# Substitutions in a nanobody against a Rhodobacterales HipA-domain protein

The target is a HipA N-terminal subdomain 1 domain-containing protein from Rhodobacterales, or possibly one domain of it: MLFTARHGLSQSQIAFVRYPDLSALPDRPGLFALLGPRSAGQAGPLYFGHADHSMLRQIPQDPGFGHAIRRGLTGFAAAYLPSGVDPRALVDALAANYDAPVNAAAHALAEIEHAQAKIHKKSRARQLIAH

The starting binder is a nanobody of 121 residues: QVQLVESGGGLVQAGGSLRLSCAASGFTFEIYDVAWYRQAPGKEREWVAAINIFVGATRYADSVKGRFTISRDNAKNTVYLQMNSLKPEDTAVYYCNVQAIDDGDRVYTYWGQGTQVTVSA

Co-folded model of the target and the binder:
Amino acid sequence: MLFTARHGLSQSQIAFVRYPDLSALPDRPGLFALLGPRSAGQAGPLYFGHADHSMLRQIPQDPGFGHAIRRGLTGFAAAYLPSGVDPRALVDALAANYDAPVNAAAHALAEIEHAQAKIHKKSRARQLIAH
Amino acid sequence: QVQLVESGGGLVQAGGSLRLSCAASGFTFEIYDVAWYRQAPGKEREWVAAINIFVGATRYADSVKGRFTISRDNAKNTVYLQMNSLKPEDTAVYYCNVQAIDDGDRVYTYWGQGTQVTVSA
Repeated sequence: MLFTARHGLSQSQIAFVRYPDLSALPDRPGLFALLGPRSAGQAGPLYFGHADHSMLRQIPQDPGFGHAIRRGLTGFAAAYLPSGVDPRALVDALAANYDAPVNAAAHALAEIEHAQAKIHKKSRARQLIAH
Repeated sequence: QVQLVESGGGLVQAGGSLRLSCAASGFTFEIYDVAWYRQAPGKEREWVAAINIFVGATRYADSVKGRFTISRDNAKNTVYLQMNSLKPEDTAVYYCNVQAIDDGDRVYTYWGQGTQVTVSA
């Protein structure tokens, strides 16, 4: 199956191989997609990530994995890590292009936590001035 | 204590049928996926079929599509593999593979001890 990463006006198509189960995953580095129910009940990407050493061992410990399971994870897809590209940037581009809900929820939570940290710093500064 | 018990293996003639069972007990975590794997002598273990417990979706290897059916008990603690139109190349030890998740989102993998299926010509 093909997934497209968009970079402004440029785009890359990446060939992913389907794997039906966690225990069937290859013991190698890679880009991965966690697949499950999307619109109309068809399987599609819930989450994109990467493993620098072993997808078989690292996917079970990825913070997106439990969230994908809770959304009805039914399959996996994997590709080789491209040379000369930051895999984190590539994962972000894939997740954005497909509106992967687990990546989107993780990004939204991080933005809320960042905004809350700024509010907390302002409150502490006001407390110190008052004393 | 966690236990997975496969049963239903045996000797059958080509064209015959068997039903394998995977009974899970002692789990304190949520089982979300149950699969069958098989391993013939001198070969690597291969995936055969799986069922997602949360959504009920079933998946099959191309070599068994239309012949094998995976299903679950309504109580969700036993999974079956109905094997029809059996061929000698289906001869293998069949293993139940269970994926479970705890309330901290950690994932655990369990394997049964296997049940022998022998299909004679």

Numbering runs sequentially along each chain, with no antibody scheme. All structures and binding changes described here come from computational prediction, not from laboratory measurement.

The site joins two stretches of the target. One, P20 to A24, carries the acidic D21 and meets binder framework residues Y37, W47 and W111, along with R59 of CDR2 and N97 and Q99 of CDR3. The other presents helical target residues F65, G66, I69 and R70 to the binder's CDRs, then continues through L73 to T74 beside CDR2. Each variant is made from the incumbent, the best design so far, and compared with it.

## E30R, Q99G and D105E

Together, E30R, Q99G and D105E are predicted to impair binding severely. In the starting design, binder E30 and D105 both form salt bridges with target R70, while binder Q99 lies against target L22 and hydrogen-bonds to S23. Arginine could repel R70, and glycine removes the side chain at 99. The variant cannot be placed reliably, however, so its contacts are unknown.

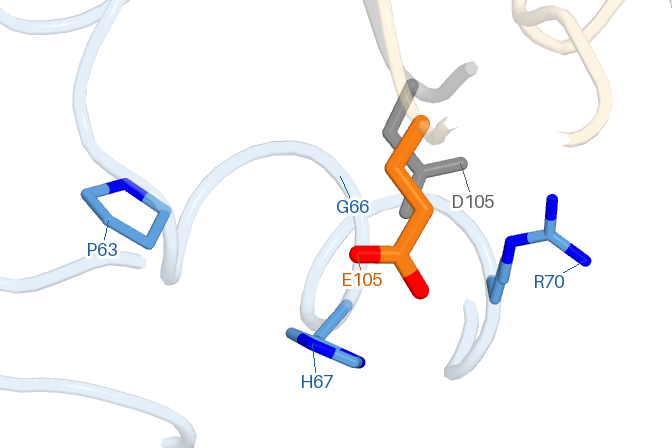
D105E near target P63, G66, H67 and R70, with the old side chain in gray, the new one in orange and target residues in blue. Throughout, dashed lines are the polar contacts of just the one model drawn; the text goes by what most predictions agree on, which may be fewer bonds.

## Y32F, R59H and V107I

The variant with Y32F, R59H and V107I is predicted to bind far worse. Binder Y32 and V107 originally rest on target I69 and F65, respectively. Binder R59 pairs with target D21 and hydrogen-bonds to the backbone at P20 and T74. A shorter, mostly neutral histidine would struggle to span those partners, but without a dependable model of the complex, none of the three changes can be singled out.

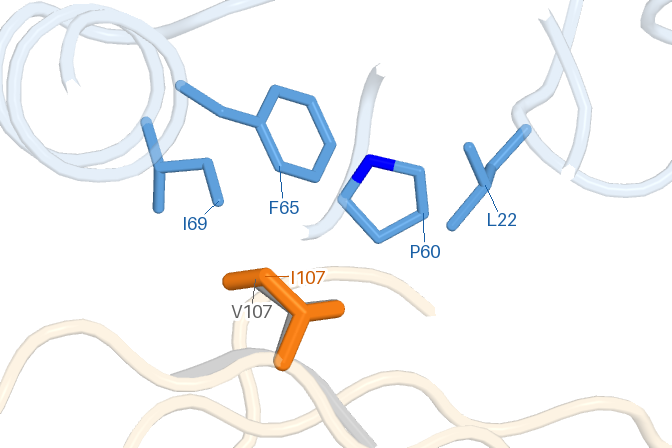
V107I with target L22, P60, F65 and I69.

## Y32M, R59E and V107G

Combining Y32M, R59E and V107G is expected to hurt badly. Again no trustworthy arrangement emerges. Glutamate at binder position 59 would put a negative charge beside target D21, while the other substitutions take an aromatic ring and a branched side chain away from target I69 and F65. Repulsion and lost hydrophobic contact are both plausible causes.

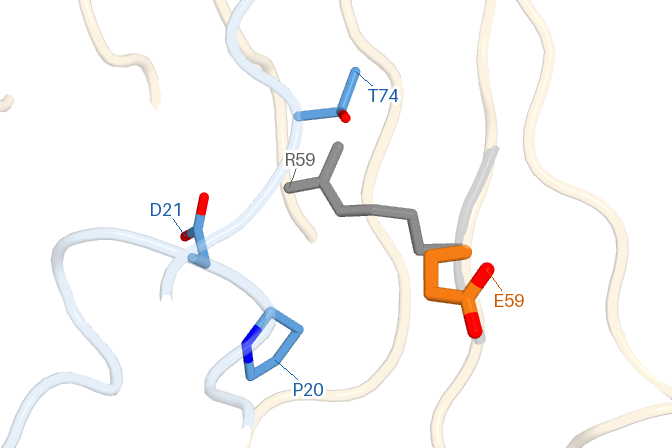
R59E, with the variant superimposed on the earlier design's pose, beside target P20, D21 and T74.

## D105E

On its own, D105E is predicted to make binding much worse. Binder D105 sits against target G66 while pairing with R70. Glutamate keeps the charge and adds only a methylene, yet the binder no longer docks convincingly. The inference is that a longer side chain fits poorly this close to the helix. This substitution could be enough to account for the first variant's result, which leaves the effects of E30R and Q99G open.

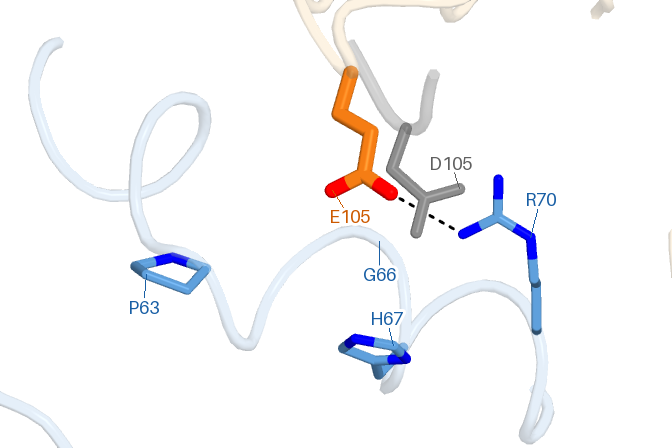
D105E alongside target P63, G66, H67 and R70.

## N52V

N52V leaves predicted binding about the same. Binder N52 hydrogen-bonds to the backbone of target L73 and leans on T74, whereas valine only grazes L73. Binder R59 also loses its packing against target T74. These interactions appear dispensable here, and the starting design remains the incumbent.

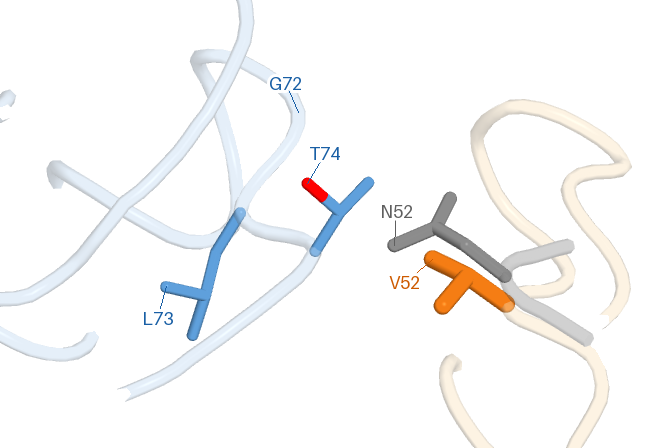
N52V next to target G72, L73 and T74.

## D33Y and T109I

D33Y with T109I is predicted to improve binding. Binder D33 holds a negative charge close to target D21; tyrosine replaces that with a hydrogen bond and packing against the same residue. Binder T109 hardly reaches target L22 and S23, while isoleucine settles against the nonpolar L22 and P60.

Elsewhere, binder Y37 and V55 gain contact with target D21 and T74, respectively, and binder D105 gains a hydrogen bond to target H67, although binder R59 loses its salt bridge. Relieved repulsion and added hydrophobic burial could each contribute. Both substitutions are carried forward in the new incumbent.

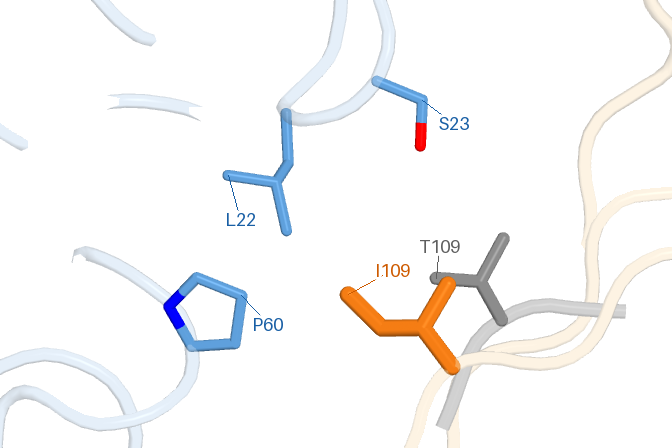
T109I with target L22, S23 and P60.

## I101D

I101D is expected to hurt binding greatly. Binder I101 lies across target G66, I69 and R70. Aspartate trades that packing for a salt bridge to R70, and neighboring contacts rearrange: binder D102 loses its backbone hydrogen bond to target R70, while binder R106 and V107 pick up target Q61 and P60. This helix face seems to need nonpolar cover more than another ion pair.

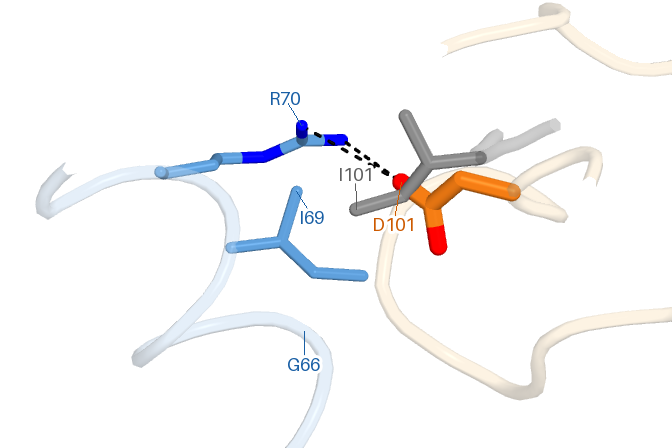
I101D facing target G66, I69 and R70.

## Y32W

The Y32W variant is predicted to bind better. Tyrosine at this binder position contacts target I69; tryptophan keeps that contact and extends to F65. As the only substitution, it can take the credit, probably because the larger indole covers more of the hydrophobic patch. W32 joins Y33 and I109 in the incumbent.

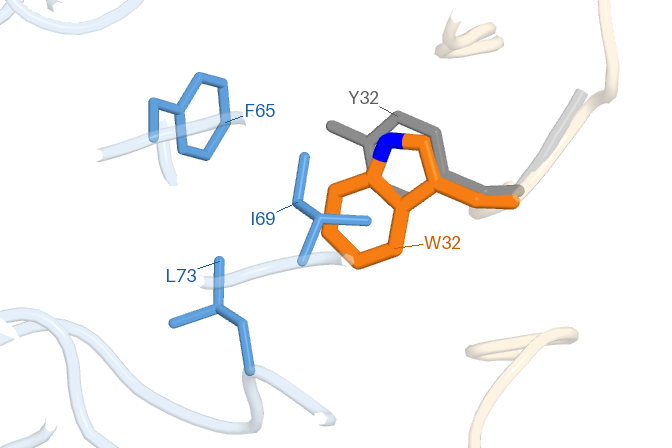
Y32W with target F65, I69 and L73.

## E30Q, V55I and I101S

Introducing E30Q, V55I and I101S is predicted to impair binding. Neither binder Q30 nor S101 keeps a consistent hold on the target, so a salt bridge to target R70 and the packing across G66, I69 and R70 disappear. Binder V55 rests on target G72 and T74, but the larger isoleucine merely brushes G72. The result agrees with a preference for a nonpolar residue at 101, though all three positions lose contact.

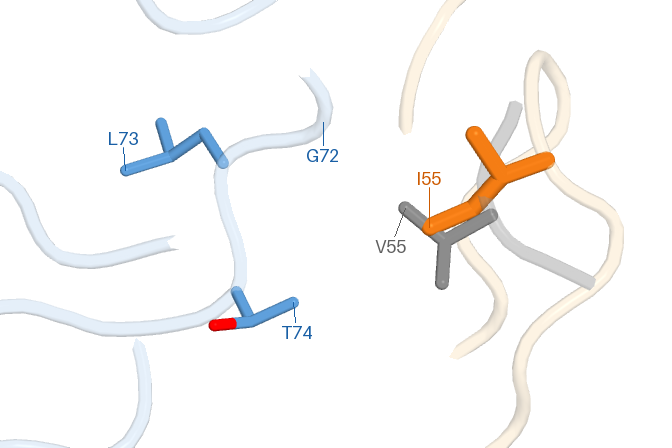
V55I near target G72, L73 and T74.

## Y33L and D102F

With Y33L and D102F, the nanobody is predicted to bind far worse. Leucine cannot reproduce the hydrogen bond from binder Y33 to target D21, and binder F102 lacks the backbone hydrogen bond that D102 makes to target R70. The whole binder shifts, loosening its framework residues Y37 and W47 from the target's D21 to A24 stretch. Either substitution might set off that movement.

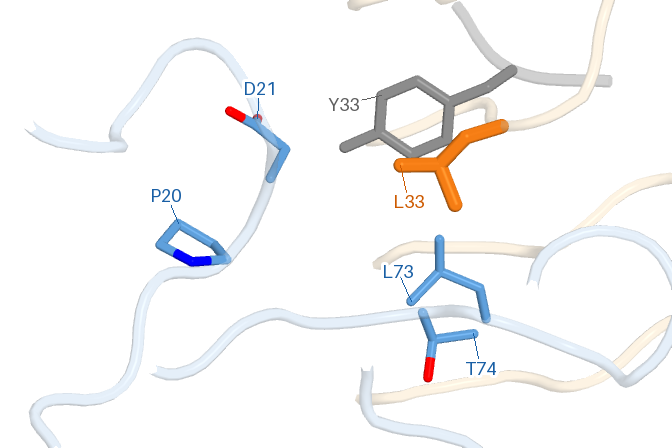
Y33L among target P20, D21, L73 and T74.

## D102S

D102S is expected to make little difference. Binder position 102 hydrogen-bonds to target R70 through its backbone, and serine preserves that bond, suggesting that the carboxylate is unnecessary. Binder E30 loses its salt bridge to target R70, while binder N97 and Q99 gain hydrogen bonds to target S23 and D21, perhaps in compensation. The incumbent keeps D102.

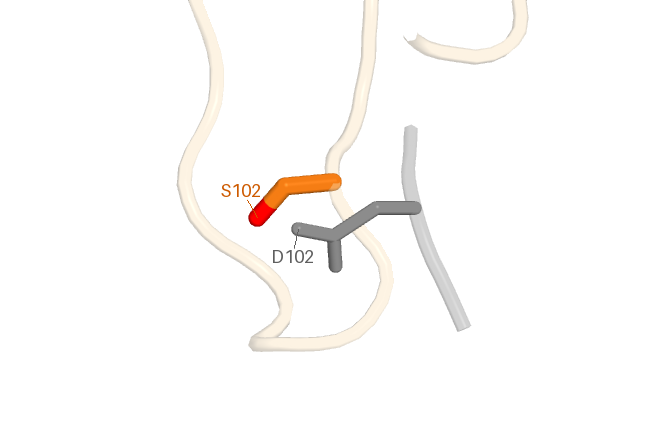
D102S, with no target residue near enough to be drawn.

## E30S and V107H

The pair E30S and V107H is predicted to impair binding sharply. Serine at binder position 30 gives up the salt bridge to target R70. Binder V107 contacts target F65 and I69 in the incumbent, whereas histidine lies toward P60 and F65. Binder W32 also loses target F65, and binder I101 loses target G66. A polar ring may unsettle this hydrophobic cluster, but its effect cannot be separated from the missing charge.

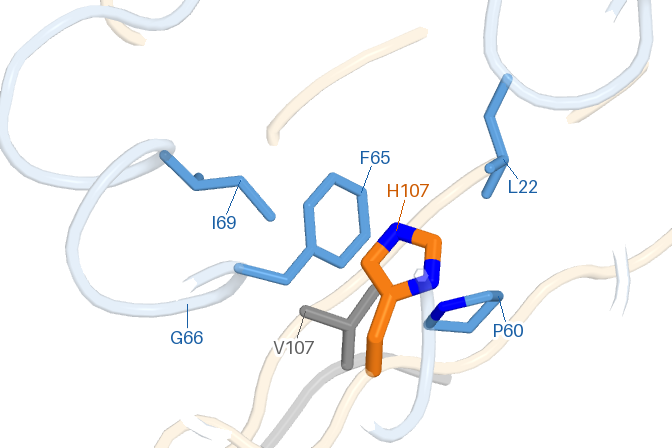
V107H with target L22, P60, F65, G66 and I69.

## Y33F, Q99W and D105G

Y33F, Q99W and D105G together are expected to hurt severely. There is no reliable bound structure to inspect. Phenylalanine lacks the hydroxyl that binder Y33 can offer target D21, and glycine removes the side chain linking binder D105 to target H67 and R70. Binder Q99 only skims target D21, L22 and F65, but the space there may still be too small for tryptophan.

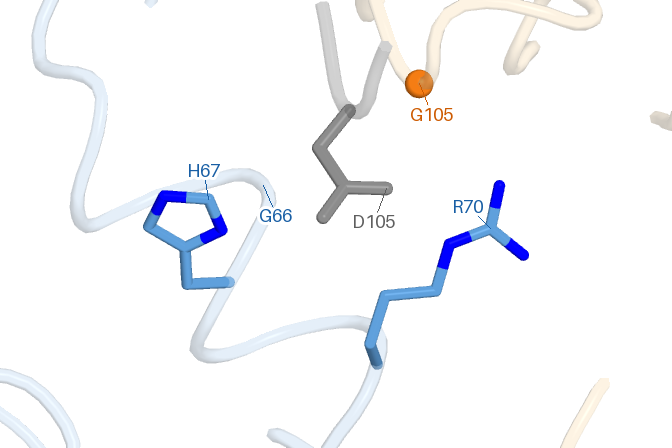
D105G, with the variant overlaid on the earlier design's pose, near target G66, H67 and R70.

## R59F, D102G and D105V

The variant carrying R59F, D102G and D105V is predicted to bind much worse. Phenylalanine at binder position 59 removes a positive charge near target R18, but also forfeits the hydrogen bond to the T74 backbone and makes only glancing contact. Binder G102 retains the backbone bond to target R70. Binder V105 still meets target G66 and H67, without aspartate's polar interactions. Losing the arginine or adding a branched side chain at 105 could be responsible.

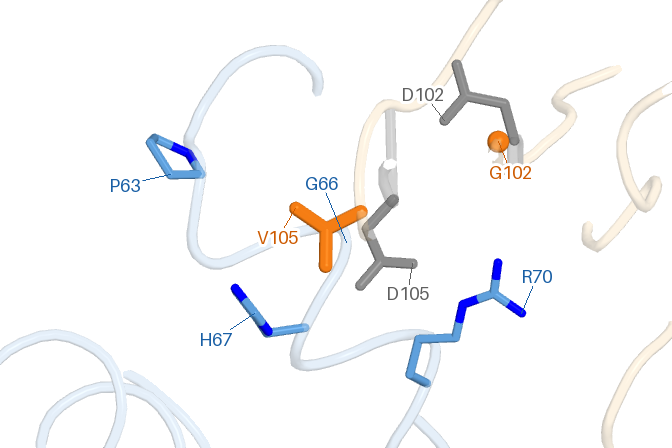
D105V and D102G with target P63, G66, H67 and R70.

## Y33N, Q99V and D105G

Y33N, Q99V and D105G together are expected to help. Binder N33 keeps a hydrogen bond to target D21 with a smaller side chain, and binder V99 makes firm nonpolar contact with target L22. Binder G105 has only slight contact with target G66 and no salt bridge. Meanwhile, binder W32 extends to target L73 and F76, and binder R59 regains its salt bridge with target D21, although binder N52, V55 and V107 each lose an interaction.

Smaller side chains may let the surfaces seat more closely. D105G also appears with Y33F and Q99W, so the opposite outcomes point to positions 33 and 99, without separating them. All three substitutions enter the incumbent.

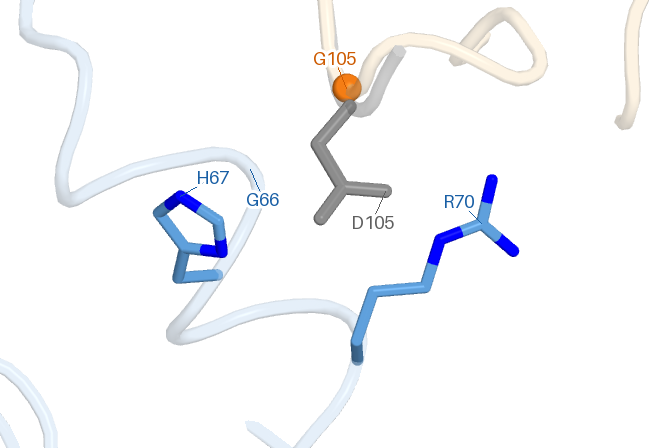
D105G beside target G66, H67 and R70.

## A35Y and I101V

Adding A35Y and I101V is predicted to impair binding greatly. The complex is too uncertain to show new contacts. Binder A35 lies just within reach of target D21, where tyrosine could crowd the polar network. Valine at binder position 101 trims the side chain covering target G66, I69 and R70. Either change might be costly.

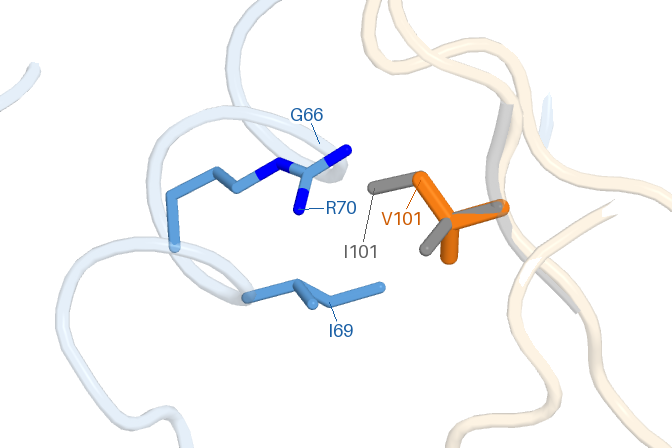
I101V, with the variant placed on the earlier design's pose, facing target G66, I69 and R70.

## The final design: Y32W, D33N, Q99V, D105G and T109I

The best design overall has a confidently modelled interface and is predicted to bind far better than the start.

Its sequence is: QVQLVESGGGLVQAGGSLRLSCAASGFTFEIWNVAWYRQAPGKEREWVAAINIFVGATRYADSVKGRFTISRDNAKNTVYLQMNSLKPEDTAVYYCNVVAIDDGGRVYIYWGQGTQVTVSA

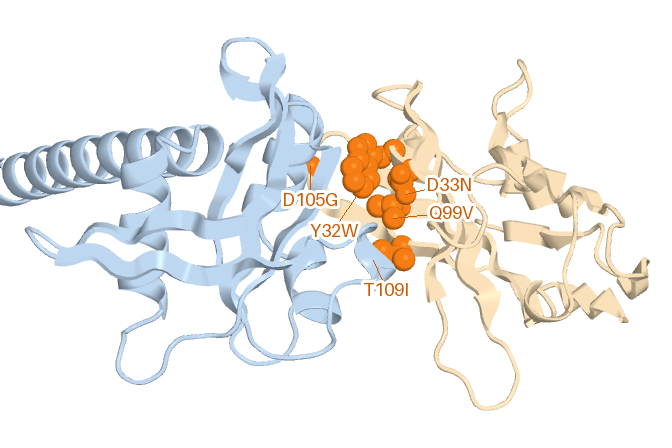
The whole final complex, with the target in pale blue, the binder in pale orange and side chains that differ from the start as orange spheres.

## What this target wants from a binder

The predictions favor hydrophobic cover for the target surface around F65 and I69. Tryptophan at binder position 32 and isoleucine at 101 have the clearest support, with binder F54 and V107 alongside. Binder V99 and I109 extend the nonpolar contact to target L22, though each arrives with other substitutions.

Around target D21, the favored arrangement is a neutral hydrogen-bond donor at binder position 33, asparagine or tyrosine, with R59 retained. Binder Y37, W47, N97 and W111 hold the same stretch but are untested. Target R70 is met by binder E30 and the backbone at 102, where serine does about as well as aspartate.

The predictions argue most directly against aspartate at binder position 101 and glutamate at 105, where glycine is tolerated in the final combination. More tentatively, since the evidence comes from combined substitutions, they disfavor bulky aromatics at binder positions 35 and 99, purely nonpolar residues at 33, histidine at 107 and replacement of R59.